The target was a helix-hairpin-helix DNA-binding motif class 1 domain-containing protein from unclassified Nitrospirota, possibly just one domain of it.

Target sequence: MSLTPAGCSWLMPWPARYLAQATGSATQEQVAQQLEPPQIERSLDDGETVWEYRYTGVSSPMLLPITEVWCVEYRLVFDQQTVLRHWLRKDCSQLLDINSASADDLKTLPGIRVADVNRIIAGRPYSSKDELVQREIVPQAIWDEIKEKIIAKPNR

Starting minibinder: MAKTLKEITIPVDDYGEVDVFFKLPDGKTISLRFEADEDLPNGVSLLSVRVSDDDDDDDYEIEASLDDDLRLHIKVV

Structure prediction before any mutation:
């Protein structure tokens, strides 16, 4: 059984520890004071509010080049009285990494063409997935279809 | 026996493993781990249940389904 790095463990760390204590009592204002404002906020039809936080990082095995990139998303649901009622944690490391995915894997993206795949591979590395549209690697229409299915994991 | 202790809906937005956390009416924190997969019955399978402070077995019955909008519906009985 390999040890999870203590300083970088997403299994026990901030923010899950805080959220477990906050559930049922903390308000949006209190959560924002602790976690900073959310990266994404949206409203549900029943008056609930959803906040999304995404954390990424790199864990490095000792004495090796950085070889592992992790991604975790937290999604918080607040009721109409702004109280945190429940939350989820989801591993986003499974998103298709445009810096390392095989050509075959890239071809599974919706709307993607072989020419787009070749351009994605040729343009590596990417610091963010937005570079695909900013550097004109893929057309805007393709970007709109794939942006939620990809990630650019940090280099190193 | 047919009493619902908690019912929540939470957007998951994609398939894969997800951990859901909430409090039961008695104040205990429950953690549910699901696998969401379009090929599963009801779209999800419950992988594990953890309850915050007790080594008593969990007597809770968990009903869950994933709808067409990829929202996870959870009912604790």
């Amino acid at each position: 059984m390999s040890l999870t790095p203590a300083g970088c463990s997403w299994l026990m760390p901030w923010p899950a520890r805080y959220l477990a204590q906050a559930t049922g009592s903390a308000t949006q204002e209190q959560v924002a004071q602790q976690l900073e404002p959310p990266q994404i906020e949206r409203s549900l039809d029943d008056g609930e509010t959803v906040w999304e936080y995404r954390y990424t990082g790199v864990s490095s095995p000792m004495l090796l080049p950085i070889t592992e990139v992790w991604c975790v998303e937290y999604r918080l649901v607040f009721d109409q009285q702004t109280v945190l009622r429940h939350w989820l944690r989801k591993d986003c490391s499974q998103l298709l990494d445009i810096n390392s995915a095989s050509a075959d894997d890239l071809k599974t993206l919706p709307g993607i063409r072989v020419a787009d795949v070749n351009r994605i591979i040729a343009g590596r590395p990417y610091s963010s997935k937005d570079e695909l549209v900013q550097r004109e690697i893929v057309p805007q229409a393709i970007w709109d279809e794939i942006k939620e299915k990809i990630i650019a994991k940090p280099n190193r | 026996m047919a009493k619902t202790l908690k019912e929540i809906t939470i957007p998951v937005d994609d398939y894969g493993e997800v951990d859901v956390f909430f409090k039961l009416p008695d104040g205990k924190t429950i953690s549910l781990r699901f696998e969401a997969d379009e090929d599963l019955p009801n779209g999800v399978s419950l992988l594990s249940v953890r309850v915050s402070d007790d080594d008593d077995d969990d007597d809770y019955e968990i009903e869950a389904s994933l709808d067409d909008d990829l929202r996870l519906h959870i009912k604790v009985v």

All structures and binding effects here were computed with a model, and none was measured.

## Candidate 1: I8Y

I8Y caused a large predicted loss against the starting design, which served as the first reference. In the binder's first strand, I8 had rested against the target's H86. With tyrosine, the model could not place the binder reliably, perhaps because the ring fitted poorly where a compact, branched side chain had been.

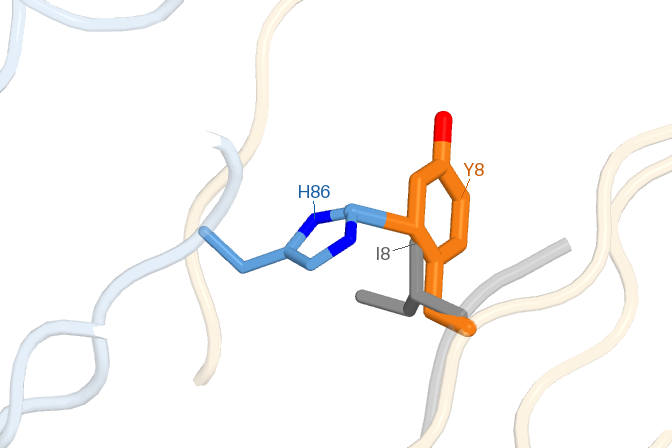
I8Y beside the target's H86, with the old side chain in gray, the new one in orange and target residues in blue. Each close-up shows one of several predicted models, with close polar atoms joined by dashes; the text counts only contacts that most of the models share.

## Candidate 2: I8K

With I8K, predicted binding was much weaker. The nonpolar contact with the target's H86 gave way to an uncertain binding pose. Since both an aromatic and a charged replacement fared badly, the site may depend on isoleucine's shape and its preference for strands.

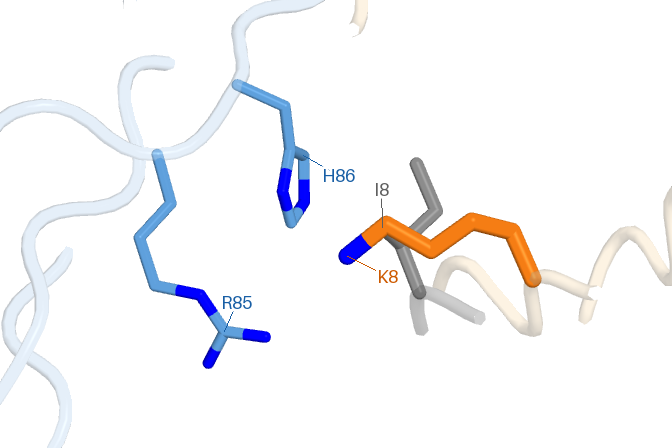
I8K with the target's R85 and H86.

## Candidate 3: T9A + D13T + F22Y

T9A + D13T + F22Y underperformed badly in silico. The binder's T9 had made a backbone hydrogen bond to the target's H86, which F22 also touched, while D13, in the loop after the first strand, had formed salt bridges with the target's R42 and R75. Removing that negative charge was plausibly costly, but the mutations were not separated and the new pose was unreliable.

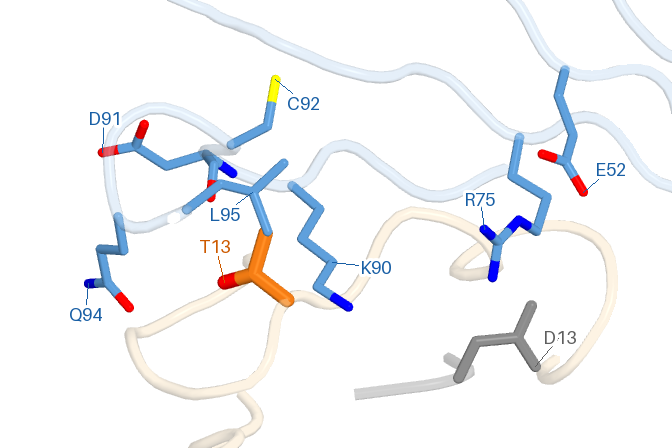
D13T overlaid on the reference pose, with target residues including E52, R75 and K90.

## Candidate 4: F21S

F21S was far inferior by the score, with no dependable pose. From the binder's second strand, F21 had paired backbones with the target's W87 and packed against both W87 and R89. Serine can make the same backbone bonds, so the loss probably came from removing the large nonpolar ring.

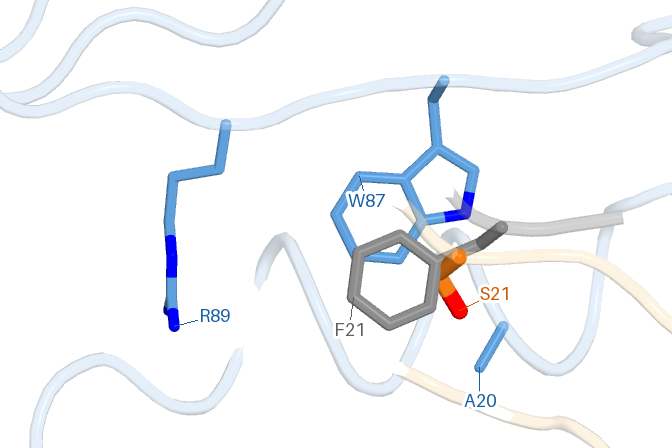
F21S with the target's A20, W87 and R89.

## Candidate 5: I10L

Predicted binding fell sharply with I10L. In the first strand, I10 had nestled among the target's V77, H86, W87 and L88. Leucine is the same size but branches farther from the backbone. That this was enough to leave the pose uncertain suggests a site sensitive to shape as well as hydrophobicity.

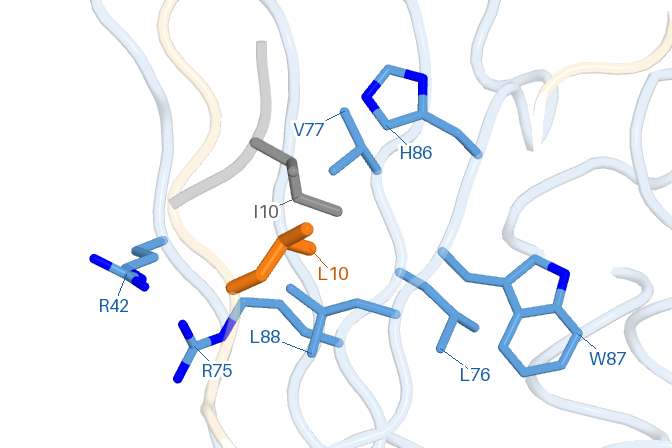
I10L superimposed on the reference pose, near target residues including V77, H86, W87 and L88.

## Candidate 6: D19K + V20F + K23I

A large predicted loss followed D19K + V20F + K23I, all in the second strand. D19 had paired backbones and formed a salt bridge with the target's R89. V20 had only grazed the target's W87 and L88, and K23 had touched the target's T23 and hydrogen-bonded to its backbone. Lysine could repel R89 and isoleucine lacks a side-chain donor, but no trustworthy pose emerged and neither mutation could be singled out.

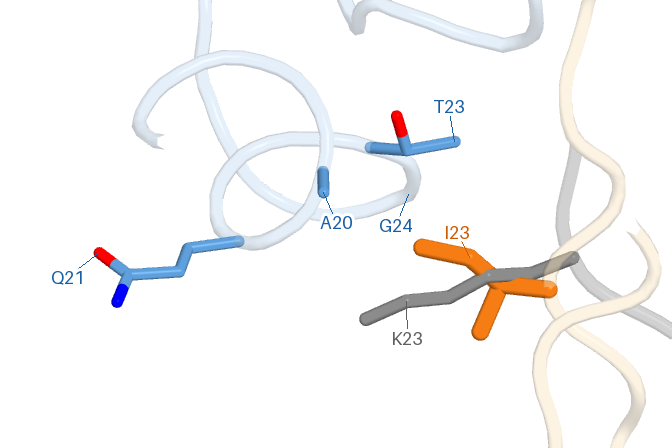
K23I overlaid on the reference pose, with the target's A20, Q21, T23 and G24.

## Candidate 7: D19N

D19N greatly reduced predicted binding. Asparagine keeps roughly the shape of aspartate and could still pair backbones with the target's R89, but it cannot form the salt bridge. The model no longer docked the binder convincingly, which points to the negative charge as important here.

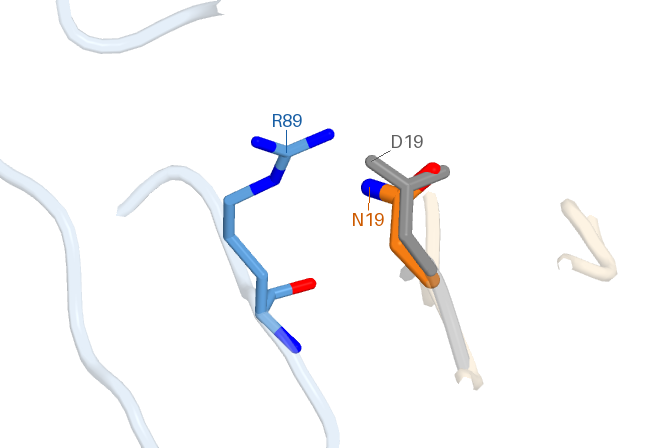
D19N superimposed on the reference pose, beside the target's R89.

## Candidate 8: V12P

V12P gave far weaker predicted binding and an uncertain complex. In the loop after the first strand, the backbone of V12 had hydrogen-bonded to the target's R75 and K90. Proline has no backbone NH and restricts how the chain bends, and either feature could have disturbed those bonds.

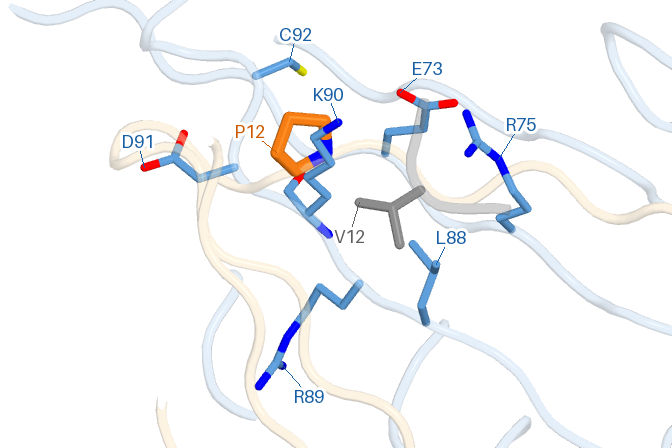
V12P overlaid on the reference pose, with target residues including R75, L88 and K90.

## Candidate 9: I10M + D13E + E17M

By the score, I10M + D13E + E17M was far inferior, and its pose could not be trusted. Glutamate preserved the charge that had faced the target's R42 and R75, and E17 had only brushed the target's K90 and D91. Given the leucine result, methionine in I10's site by the target's V77 and L88 was the likeliest cause, though it was not tested alone.

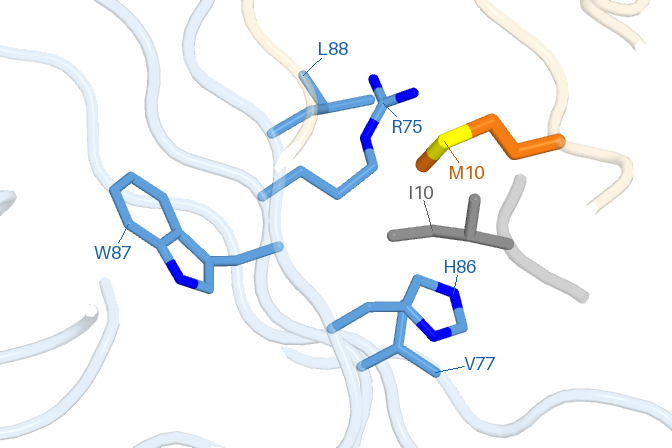
I10M with the target's R75, V77, H86, W87 and L88.

## Candidate 10: I10Y

I10Y also underperformed by a wide margin in silico. It put a large ring with a polar tip where isoleucine had fitted against the target's V77, H86, W87 and L88. The model found no convincing arrangement, consistent again with a site that needs a particular shape.

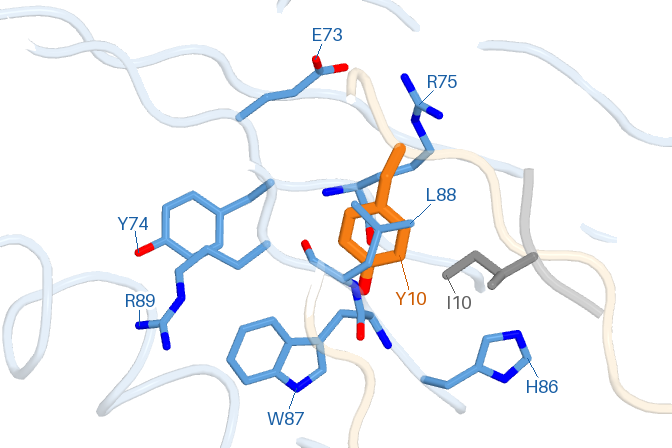
I10Y superimposed on the reference pose, with target residues including R75, H86, W87 and L88.

## Candidate 11: I10M + D14P + K23I

Predicted binding was much reduced by I10M + D14P + K23I. The candidate altered I10's packing, stiffened the loop where D14 had lightly touched the target's K90 and L95, and removed the lysine that had bonded to the target's T23. I10M and K23I had each appeared in an earlier large loss, but with no reliable pose, the share of each mutation stayed unknown.

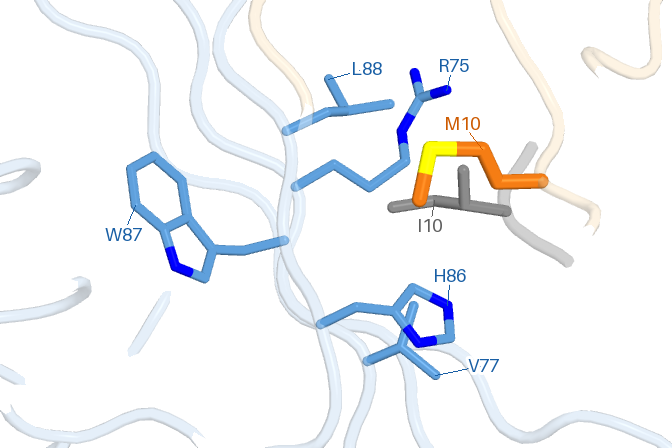
I10M among the target's R75, V77, H86, W87 and L88.

## Candidate 12: V18E + D19A + K23Y

V18E + D19A + K23Y brought a steep predicted loss and left the binder's placement in doubt. V18 had packed against the target's L88, a poor partner for a charged group, and K23 had bonded to the target's T23. Alanine also removed the charge facing the target's R89, which, judging from D19N, may have been enough by itself.

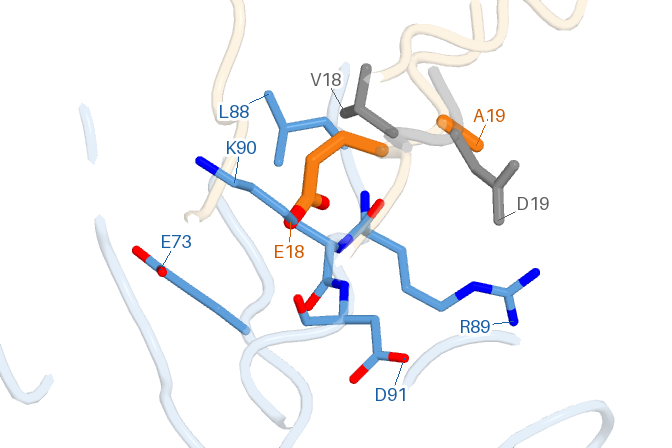
V18E + D19A overlaid on the reference pose, with target residues including L88, R89 and K90.

## Candidate 13: T29L

T29L improved predicted binding. In the binder's third strand, T29 had hardly reached A20, in a helix of the target, whereas leucine packed against both A20 and the target's T23. The longer nonpolar side chain probably filled unused space at the edge of the interface. Elsewhere, the binder's P11 gained a contact with the target's L44. This candidate became the reference.

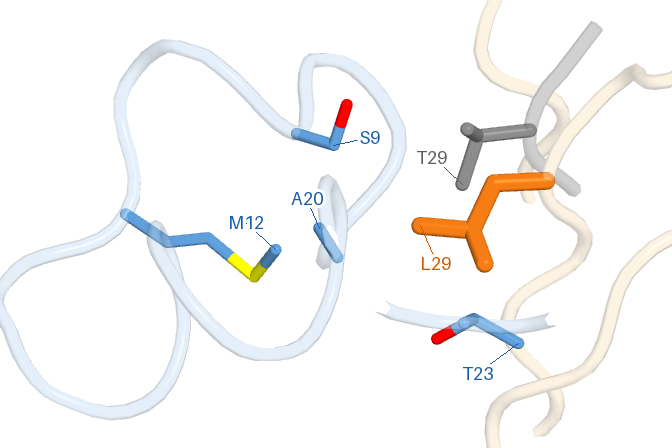
T29L with the target's S9, M12, A20 and T23.

## Candidate 14: D14R + F21E + L29F

Against the new reference, D14R + F21E + L29F was far inferior by the score, with no credible pose. In that reference, D14 had formed a salt bridge with the target's K90, F21 had packed against the target's M12, W87 and R89, and L29 had met the target's A20 and T23. Losing the F21 ring was a plausible cause, as with F21S, although the charge reversal and the bulkier residue at 29 may have contributed.

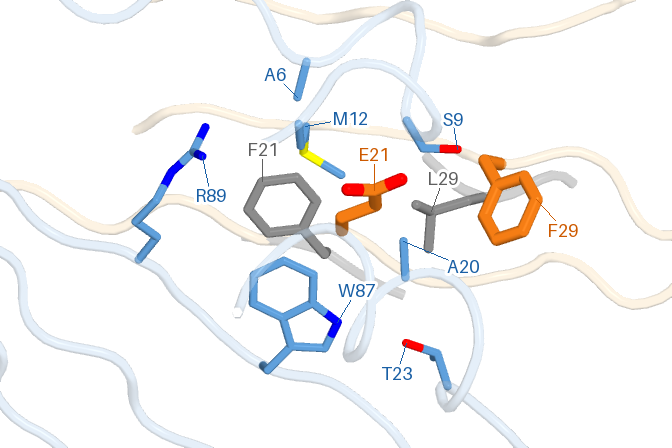
F21E + L29F superimposed on the reference pose, with target residues including M12, A20, T23, W87 and R89.

## Candidate 15: D13E + D19E + D39Y

D13E + D19E + D39Y outperformed the reference in silico. E13 kept the salt bridges with the target's R42 and R75 and added packing against R75, though it remained near the target's like-charged E52. E19 kept the backbone pairing and salt bridge with the target's R89 and now packed against it too. Position 39, in a loop, had no consistent target contact before or after.

Elsewhere, the binder's F21 reached the target's W10 and its R33 no longer sat close to the like-charged R89, while D14 lost its salt bridge with the target's K90. Glutamate's extra length may suit these arginines, but no mutation was isolated. All three were carried into the new reference.

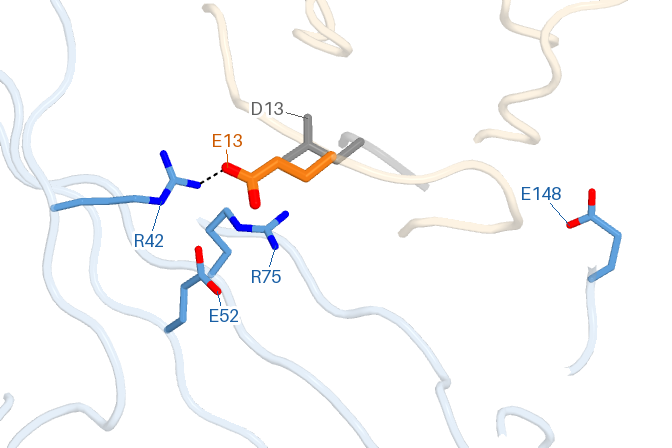
D13E with the target's R42, E52, R75 and E148.

## Candidate 16: V51A

V51A left predicted binding essentially unchanged. In the fourth strand, valine and alanine alike only skimmed the target's W10, so there was probably little to lose. The binder's R50 picked up a hydrogen bond to the backbone of the target's S9 without evident benefit, and the mutation was not kept.

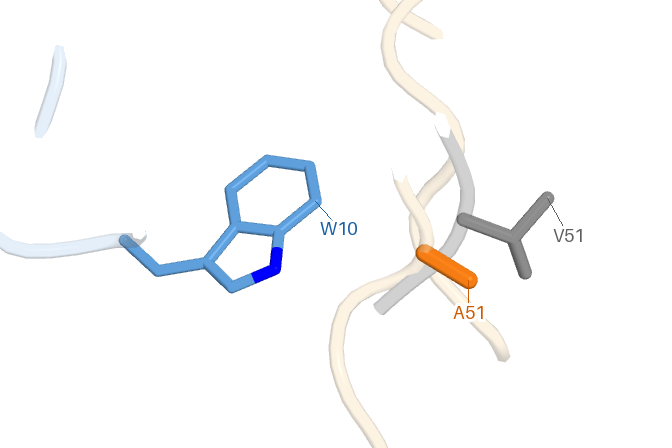
V51A beside the target's W10.

## Candidate 17: R50Y

R50Y performed about as well as the reference in silico. Arginine had packed against the target's W10, while tyrosine lay against the target's C8 and S9, and the binder's F21 lost its own contact with W10. The gains and losses may have offset each other, and the reference stayed as it was.

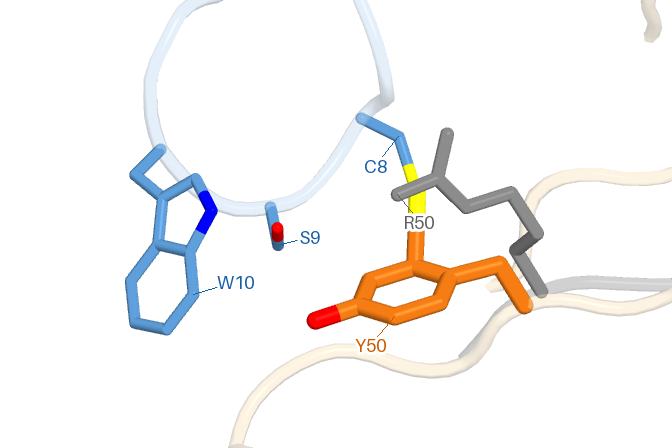
R50Y with the target's C8, S9 and W10.

## Candidate 18: I10V + V18I + L29T

Predicted binding was far weaker with I10V + V18I + L29T, and the pose became uncertain. The mutations shortened the side chain in I10's site, enlarged the one against the target's L88, and removed the leucine that had packed on the target's W10, A20 and T23. Threonine at 29 had been compatible with the starting pose, so the other mutations were probably involved, with I10V the main suspect.

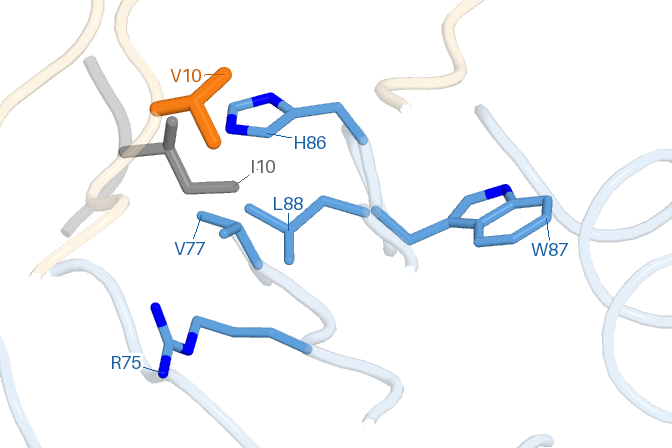
I10V with the target's R75, V77, H86, W87 and L88.

## The final design

The best design was candidate 15, carrying D13E + D19E + T29L + D39Y. Its predicted binding was much stronger than the starting design's, and its interface was modelled with confidence.

Final sequence: MAKTLKEITIPVEDYGEVEVFFKLPDGKLISLRFEADEYLPNGVSLLSVRVSDDDDDDDYEIEASLDDDLRLHIKVV

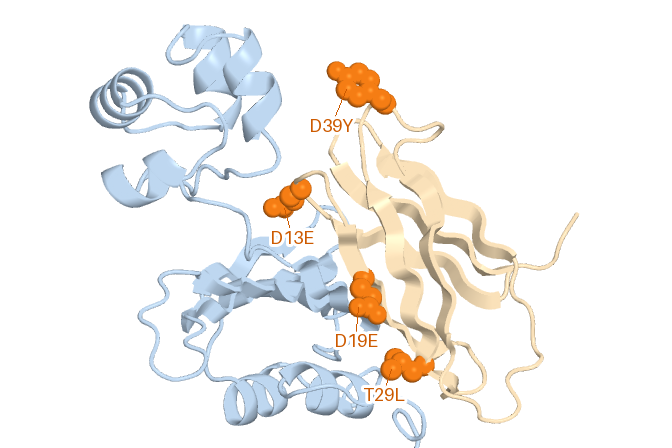
The final complex, with the target in pale blue, the binder in pale orange and side chains that differ from the start as orange spheres.

## What the target wants

The predictions favored a binder whose first two strands lay along the target's strand from H86 to K90, with binder residues 19 and 21 pairing backbones with R89 and W87. They favored isoleucine at binder position 8, against H86, and at 10, against V77 and H86 to L88, along with phenylalanine at 21, against W10, M12, W87 and R89. Even similar replacements for I10 were predicted to be costly, as was exchanging the F21 ring for a polar side chain.

The target's arginines appeared to want acidic partners: binder position 13 for R42 and R75, and 19 for R89. The best design had glutamate at both, though their separate contributions were unknown. The predictions argued against neutralizing position 19 or putting proline at 12, where the backbone bonded to the target. V18, F22 and K23 also made contacts but were only changed in combinations, so the case for keeping them was weaker.

The one predicted gain traceable to a single mutation came at the rim, where leucine at binder position 29 reached the target's A20 and T23, while the changes tried at 50 and 51 made little difference. Overall, the predictions favored preserving the central packing and charges, and adding nonpolar contact where a short side chain fell just short of the target.